Scientist: The target is bacterial 8-oxo-dGTP diphosphatase: MKPIQPNIDVSCAIIEQDGQVLAAQRGEAMNMPLKWEFPGGKVEPHESAATCLRREIREELGVDIRIITALPPSEWSYPDFTITLYPFVCHLESGMLRLAEHRAVCWLSPEKLPTLDWAEADEPVLQDYFRYLKG

The starting nanobody, numbered sequentially, is: QVQLVESGGALVQPGGSLRLSCAASGFTVSSYTMRWYRQAPGKEREWVAGITGLSGSPSYEDSVKGRFTISRDDARNTVYLQMNSLKPEDTAVYYCAKAGKGRGSLEPPYWGQGTQVTVSS

Predicted complex (target, then binder):
Amino acid sequence: MKPIQPNIDVSCAIIEQDGQVLAAQRGEAMNMPLKWEFPGGKVEPHESAATCLRREIREELGVDIRIITALPPSEWSYPDFTITLYPFVCHLESGMLRLAEHRAVCWLSPEKLPTLDWAEADEPVLQDYFRYLKG
Amino acid sequence: QVQLVESGGALVQPGGSLRLSCAASGFTVSSYTMRWYRQAPGKEREWVAGITGLSGSPSYEDSVKGRFTISRDDARNTVYLQMNSLKPEDTAVYYCAKAGKGRGSLEPPYWGQGTQVTVSS
Repeated sequence: MKPIQPNIDVSCAIIEQDGQVLAAQRGEAMNMPLKWEFPGGKVEPHESAATCLRREIREELGVDIRIITALPPSEWSYPDFTITLYPFVCHLESGMLRLAEHRAVCWLSPEKLPTLDWAEADEPVLQDYFRYLKG
Repeated sequence: QVQLVESGGALVQPGGSLRLSCAASGFTVSSYTMRWYRQAPGKEREWVAGITGLSGSPSYEDSVKGRFTISRDDARNTVYLQMNSLKPEDTAVYYCAKAGKGRGSLEPPYWGQGTQVTVSS
């Protein structure tokens, strides 16, 4: 039994455009292959979650985003570590989507988002997003 | 053992150019996102540029777009940063970094020792 587990901080983006939300599919070579996620990445030392998010979205998707608001951080426990997701509601600001790492992306209305095969850690974030939409 | 060795830093005048090199060993550069960071005295380390492993797609921080170019020579396992139109604000120690694997992995990022770039008259 381990009394201390490492924590991985991850930022992720709920990118809204024209009433739809971007979902990204993980590649075959990634952990949880082919699962859907809100795109983002690991927060580096000395980097804020917001700064991380802009960098990761630019690297992975080739676009700039405007952050609208943060949603509550969400923890997911694995046997040997904890992941903490820092979700942000964002708008697409500029650029054309270019997939550098993900297998696919799709734009879905919020009510259709649950039809995707989400990574387990992203499910609570999706529920928090629905709460945010209701105000 | 992962090692990253930066070189090419120098004192240059404003408007000048430099090319930084990052020789990598212990892993294949084309299998990872590689990044350049910089740290000026009294400031936090900031991301400058990145190049993805899968597609080799470059990305840049806004203040260097159009002046800096990241590239990669897979045969030499080396990453480059071509810096043109240098400004005093670019003065910093420049670090090459290997990104860690994505979420769900504990694999950490690695940094080199850095190379000093000074832009001054």

Colleague: Every structure and effect on binding here is computed, not measured.

Scientist: The first trial changes the binder's threonine 52 to serine and serine 57 to phenylalanine, both in CDR2. What happens?

Colleague: The predicted effect is positive, and both mutations are kept. Position 57 trades a hydrogen bond to target Arg98 for packing against Arg98 and Ala100, while position 52 stays peripheral. The ring's broad surface may help, but the two mutations aren't tested separately.

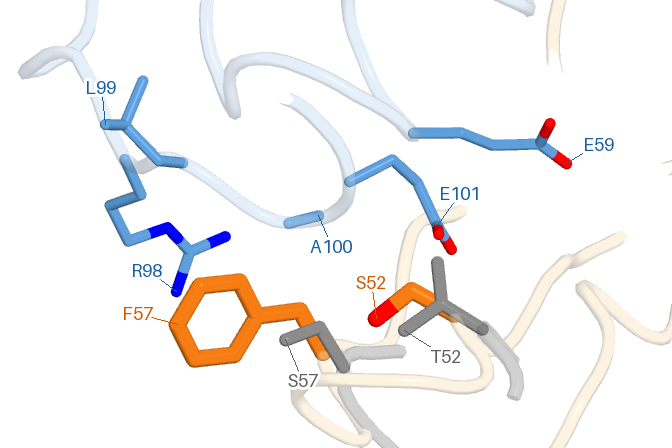
Threonine 52 to serine and serine 57 to phenylalanine, with old side chains gray, new ones orange, and target residues, including Arg98 and Ala100, blue. In every panel, a dashed line is a polar contact in that particular model; only those that persist from model to model count as bonds in the text.

Scientist: What about leucine 106 to isoleucine with glutamate 107 to arginine, in CDR3?

Colleague: That is a far poorer predicted binder than the best design so far. Ile106 still rests against target Ile8 and Phe81, and Arg107 keeps the backbone hydrogen bond to target Lys42, though binder Ser105 loses its own. Placing a positive charge near that lysine may contribute.

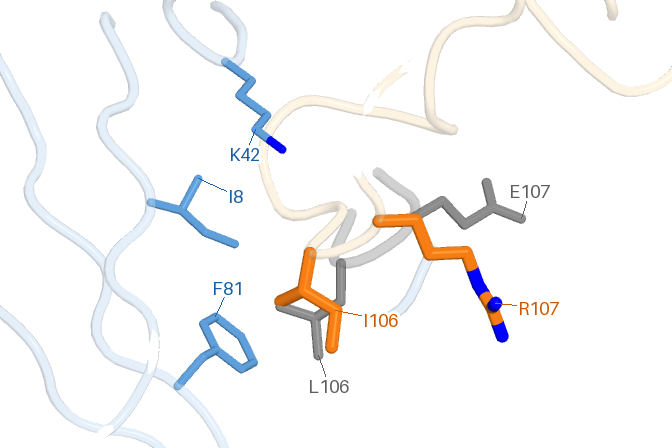
Leucine 106 to isoleucine and glutamate 107 to arginine, with target Ile8, Lys42 and Phe81.

Scientist: And leucine 54 to arginine in CDR2, with glycine 102 to glutamine in CDR3?

Colleague: The pair is computed to be favorable and carries forward. Gln102 packs against target Met30, which glycine only grazed. Arg54 brushes target Ala100 and Glu101, where leucine had no steady contact. Either added packing or charge attraction could account for the gain.

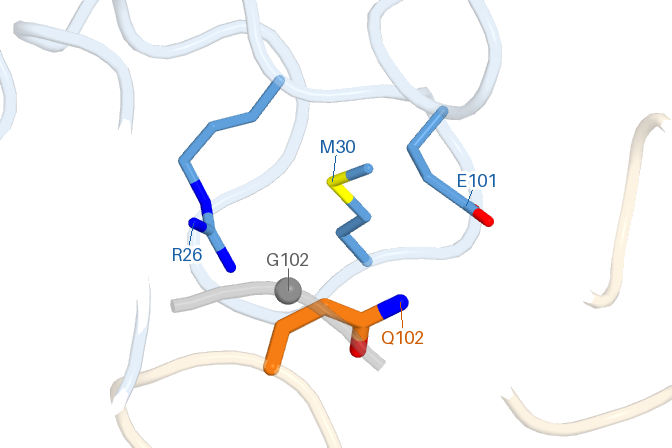
Glycine 102 to glutamine, with target Arg26, Met30 and Glu101.

Scientist: How do serine 52 to arginine and phenylalanine 57 to alanine fare?

Colleague: Their predicted effect is negative. Arg52 reaches much farther than serine, forming salt bridges with target Glu56, Glu59 and Glu60, but Ala57 gives up the ring's packing along target Arg98 to Ala100. Two backbone hydrogen bonds also disappear elsewhere. New salt bridges apparently need not repay such losses.

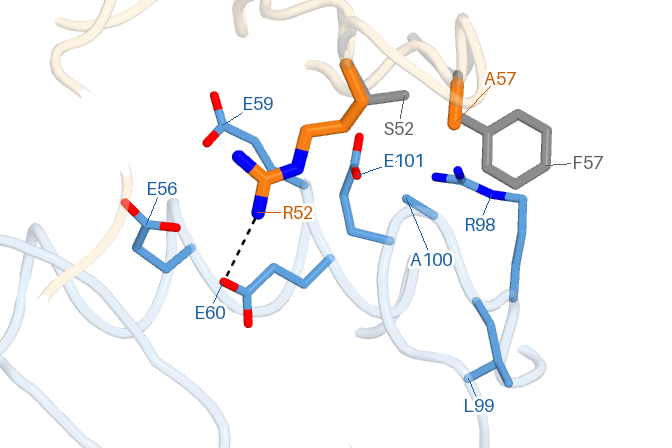
Serine 52 to arginine and phenylalanine 57 to alanine, with target Glu56, Glu59, Glu60 and Arg98.

Scientist: What does glutamate 107 to glycine do alone?

Colleague: It is computed to be strongly unfavorable. Its backbone still bonds to target Lys42, but that of binder Lys101 no longer does. Glutamate may complement the target lysine's charge, or glycine may leave the loop too flexible.

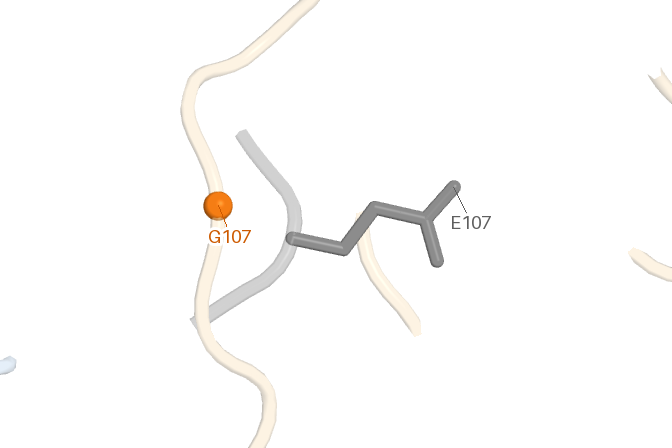
Glutamate 107 to glycine, with no target residue near enough to draw.

Scientist: And proline 109 to threonine, in CDR3?

Colleague: That is a better predicted binder and becomes the best design so far. Threonine preserves proline's packing against target Glu44 and adds a hydrogen bond to it. Proline cannot donate one, which plausibly explains the preference beside an acidic residue.

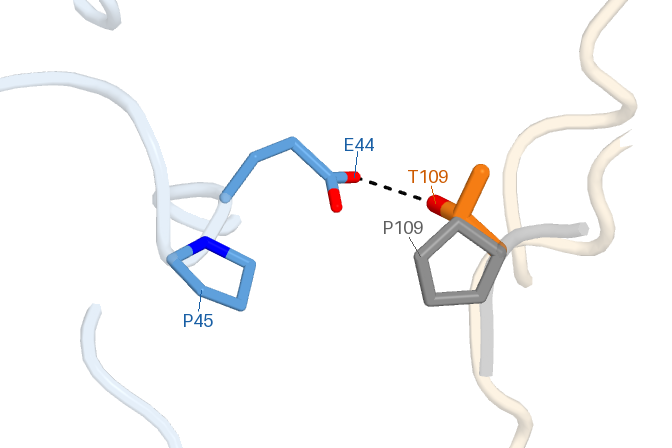
Proline 109 to threonine, with target Glu44 and Pro45.

Scientist: What comes of glycine 104 to threonine, in the same loop?

Colleague: The predicted effect is neutral, so glycine stays. Threonine retains the backbone bond to target Asn31, adds another hydrogen bond there, and lies against target Met32 and Phe81. The contacts don't explain why this brings no gain.

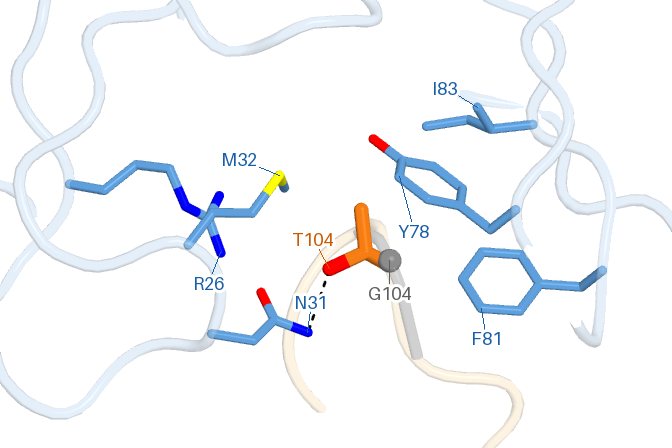
Glycine 104 to threonine, with target Asn31, Met32 and Phe81.

Scientist: Next door, how about arginine 103 to tyrosine?

Colleague: It gives a poorer predicted binder. Tyrosine still packs against target Val10 and Ile83, but hydrogen bonds replace arginine's salt bridges to target Glu37 and Asp122. This acidic pair seems to prefer a positive charge, even with target Arg26 nearby.

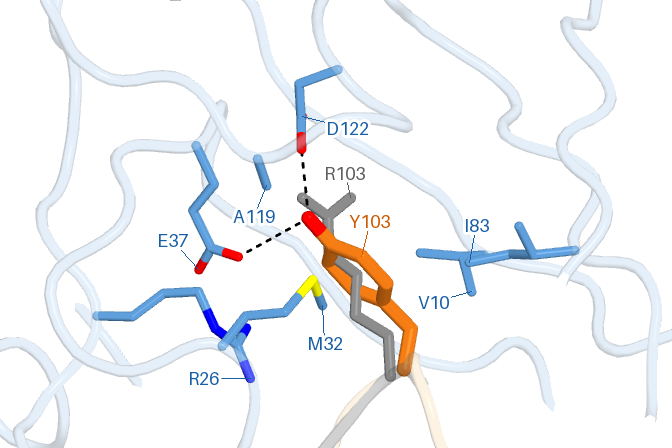
Arginine 103 to tyrosine, with target Val10, Glu37, Ile83 and Asp122.

Scientist: Suppose we change arginine 35 to glutamine in CDR1 and lysine 101 to tryptophan in CDR3?

Colleague: The predicted effect is strongly negative, and no reliable pose emerges. Arg35 had bridged target Glu44, Glu56 and Glu59, while the Lys101 backbone bonded to target Lys42. Both mutations remove a positive charge, and either could be responsible.

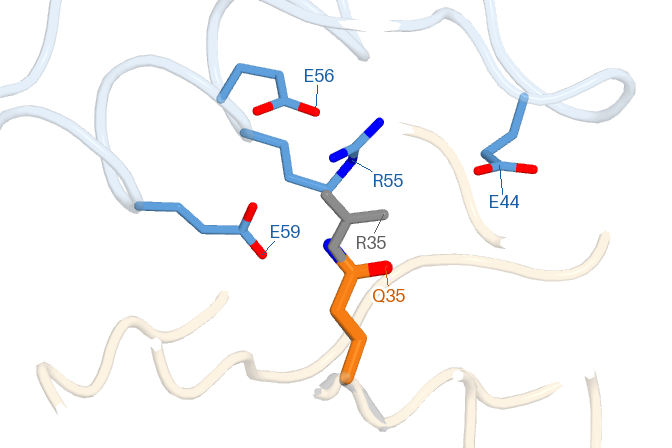
Arginine 35 to glutamine, laid onto the earlier design's pose, with target Glu44, Arg55, Glu56 and Glu59.

Scientist: What about arginine 35 to lysine with arginine 103 to tyrosine?

Colleague: This is a much poorer predicted binder, whose placement is uncertain. Both arginines had formed salt bridges. Tyrosine alone was less damaging, which suggests that lysine, despite its charge, cannot replace arginine's broad guanidinium group among three target glutamates.

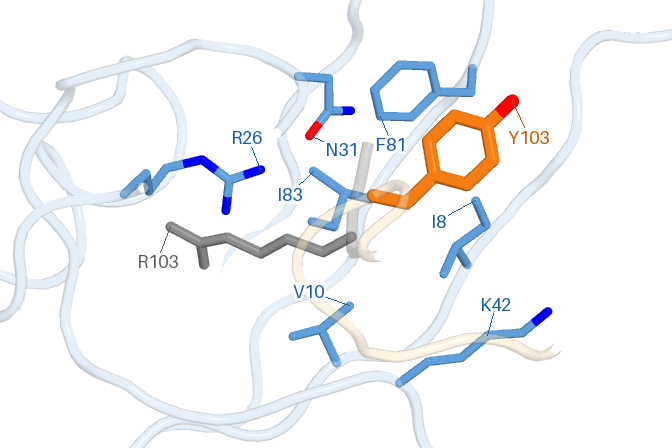
Arginine 103 to tyrosine, with target Val10, Arg26, Phe81 and Ile83.

Scientist: And lysine 101 to glutamine by itself?

Colleague: It is computed to be highly unfavorable, leaving no dependable pose. Lysine's contact with target Lys42 was through its backbone, which glutamine could also supply, so the contacts don't explain this. Its charge or influence on loop shape may matter.

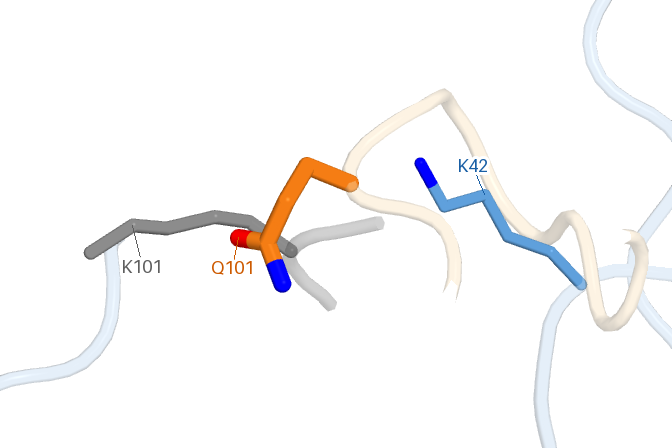
Lysine 101 to glutamine, laid onto the earlier design's pose, with target Lys42.

Scientist: How does arginine 35 to aspartate fare with glutamate 107 to glutamine?

Colleague: The predicted effect is sharply negative, with the complex too uncertain to assign contacts. Aspartate would presumably repel the target glutamates that arginine paired with. Glutamine also removes a negative charge near target Lys42, so the blame can't be divided.

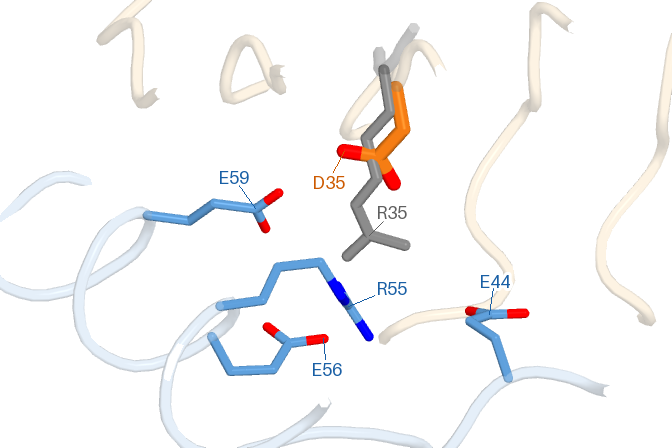
Arginine 35 to aspartate, with target Glu44, Arg55, Glu56 and Glu59.

Scientist: Back in CDR2, what about serine 55 to tryptophan?

Colleague: Predicted binding is essentially unchanged, and serine remains. A hydrogen bond to the backbone of target Ala100 gives way to packing against that residue, apparently an even trade.

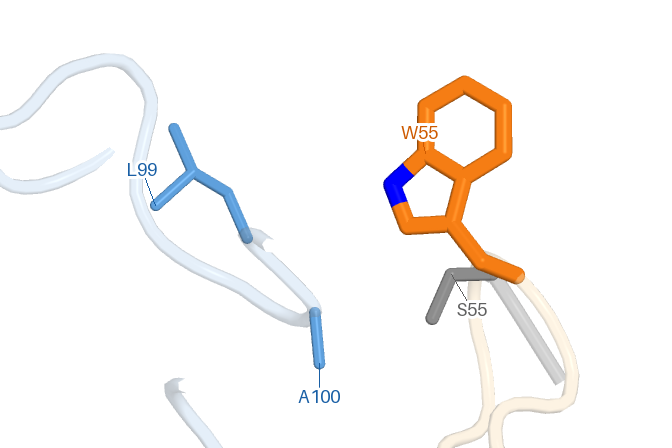
Serine 55 to tryptophan, with target Leu99 and Ala100.

Scientist: And glycine 100 to glutamate with serine 105 to aspartate, in CDR3?

Colleague: The pair is computed to be neutral and isn't kept. Glu100 gains a backbone bond to target Lys42, which glycine scarcely reached, and Asp105 preserves serine's. Binder Gly104 loses its bond to target Asn31, perhaps cancelling the gain.

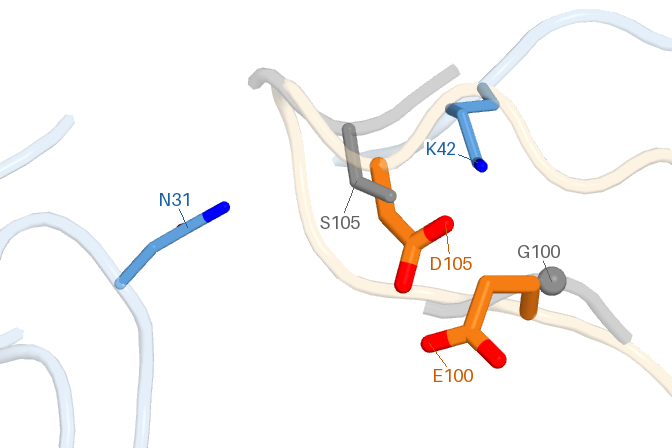
Glycine 100 to glutamate and serine 105 to aspartate, with target Asn31 and Lys42.

Scientist: What happens with phenylalanine 57 to alanine plus glycine 104 to aspartate?

Colleague: It is a comparable predicted binder, so neither mutation is adopted. Ala57 loses the packing against target Arg98 and Ala100. Asp104 keeps the backbone bond to target Asn31 and adds a salt bridge to Arg26 and a hydrogen bond to Tyr78, though it approaches the target's negative Glu37. Gains and losses may balance.

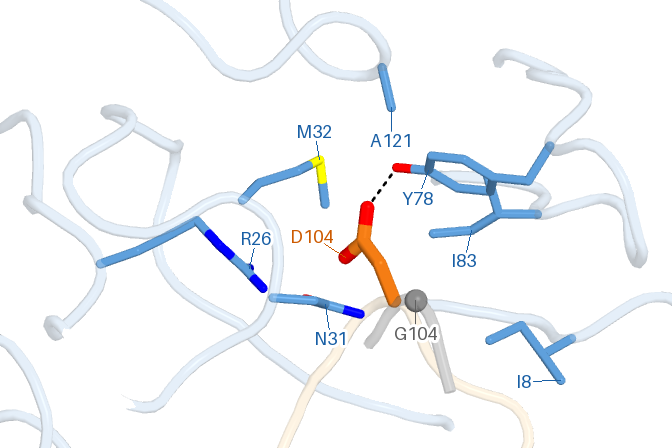
Glycine 104 to aspartate, with target Arg26, Asn31, Met32 and Tyr78.

Scientist: Which design comes out best overall?

Colleague: The one combining threonine 52 to serine, leucine 54 to arginine, serine 57 to phenylalanine, glycine 102 to glutamine and proline 109 to threonine. It is a far better predicted binder than the start, with a confidently modelled interface.

Its sequence is: QVQLVESGGALVQPGGSLRLSCAASGFTVSSYTMRWYRQAPGKEREWVAGISGRSGFPSYEDSVKGRFTISRDDARNTVYLQMNSLKPEDTAVYYCAKAGKQRGSLEPTYWGQGTQVTVSS

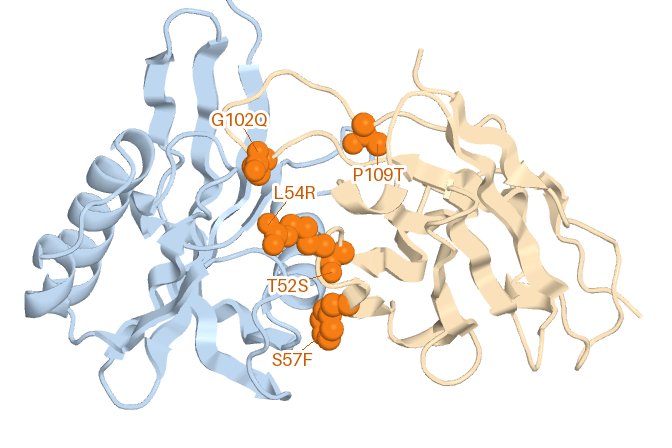
The final complex, with the target pale blue, the binder pale orange, and side chains that differ from the start as orange spheres.

Scientist: So what does this target want from a binder?

Colleague: The predictions favor arginines at two acidic sites: binder Arg35 among target Glu44, Glu56 and Glu59, and binder Arg103 beside target Glu37 and Asp122. They also favor keeping Lys101 and Glu107 in CDR3, although both meet target Lys42 through their backbones. In the framework, Trp47 and Asp62 engage the target helix around Arg58, but neither is varied.

Around that core, the predictions favor a small hydrogen-bond donor at binder position 109. An aromatic ring at 57 and glutamine at 102 add packing, though each improves the design only as part of a pair. Extra contacts at 104 or bulk at 55 bring no computed gain. The changes to avoid are replacing either anchoring arginine and removing or reversing the charges at 101 and 107.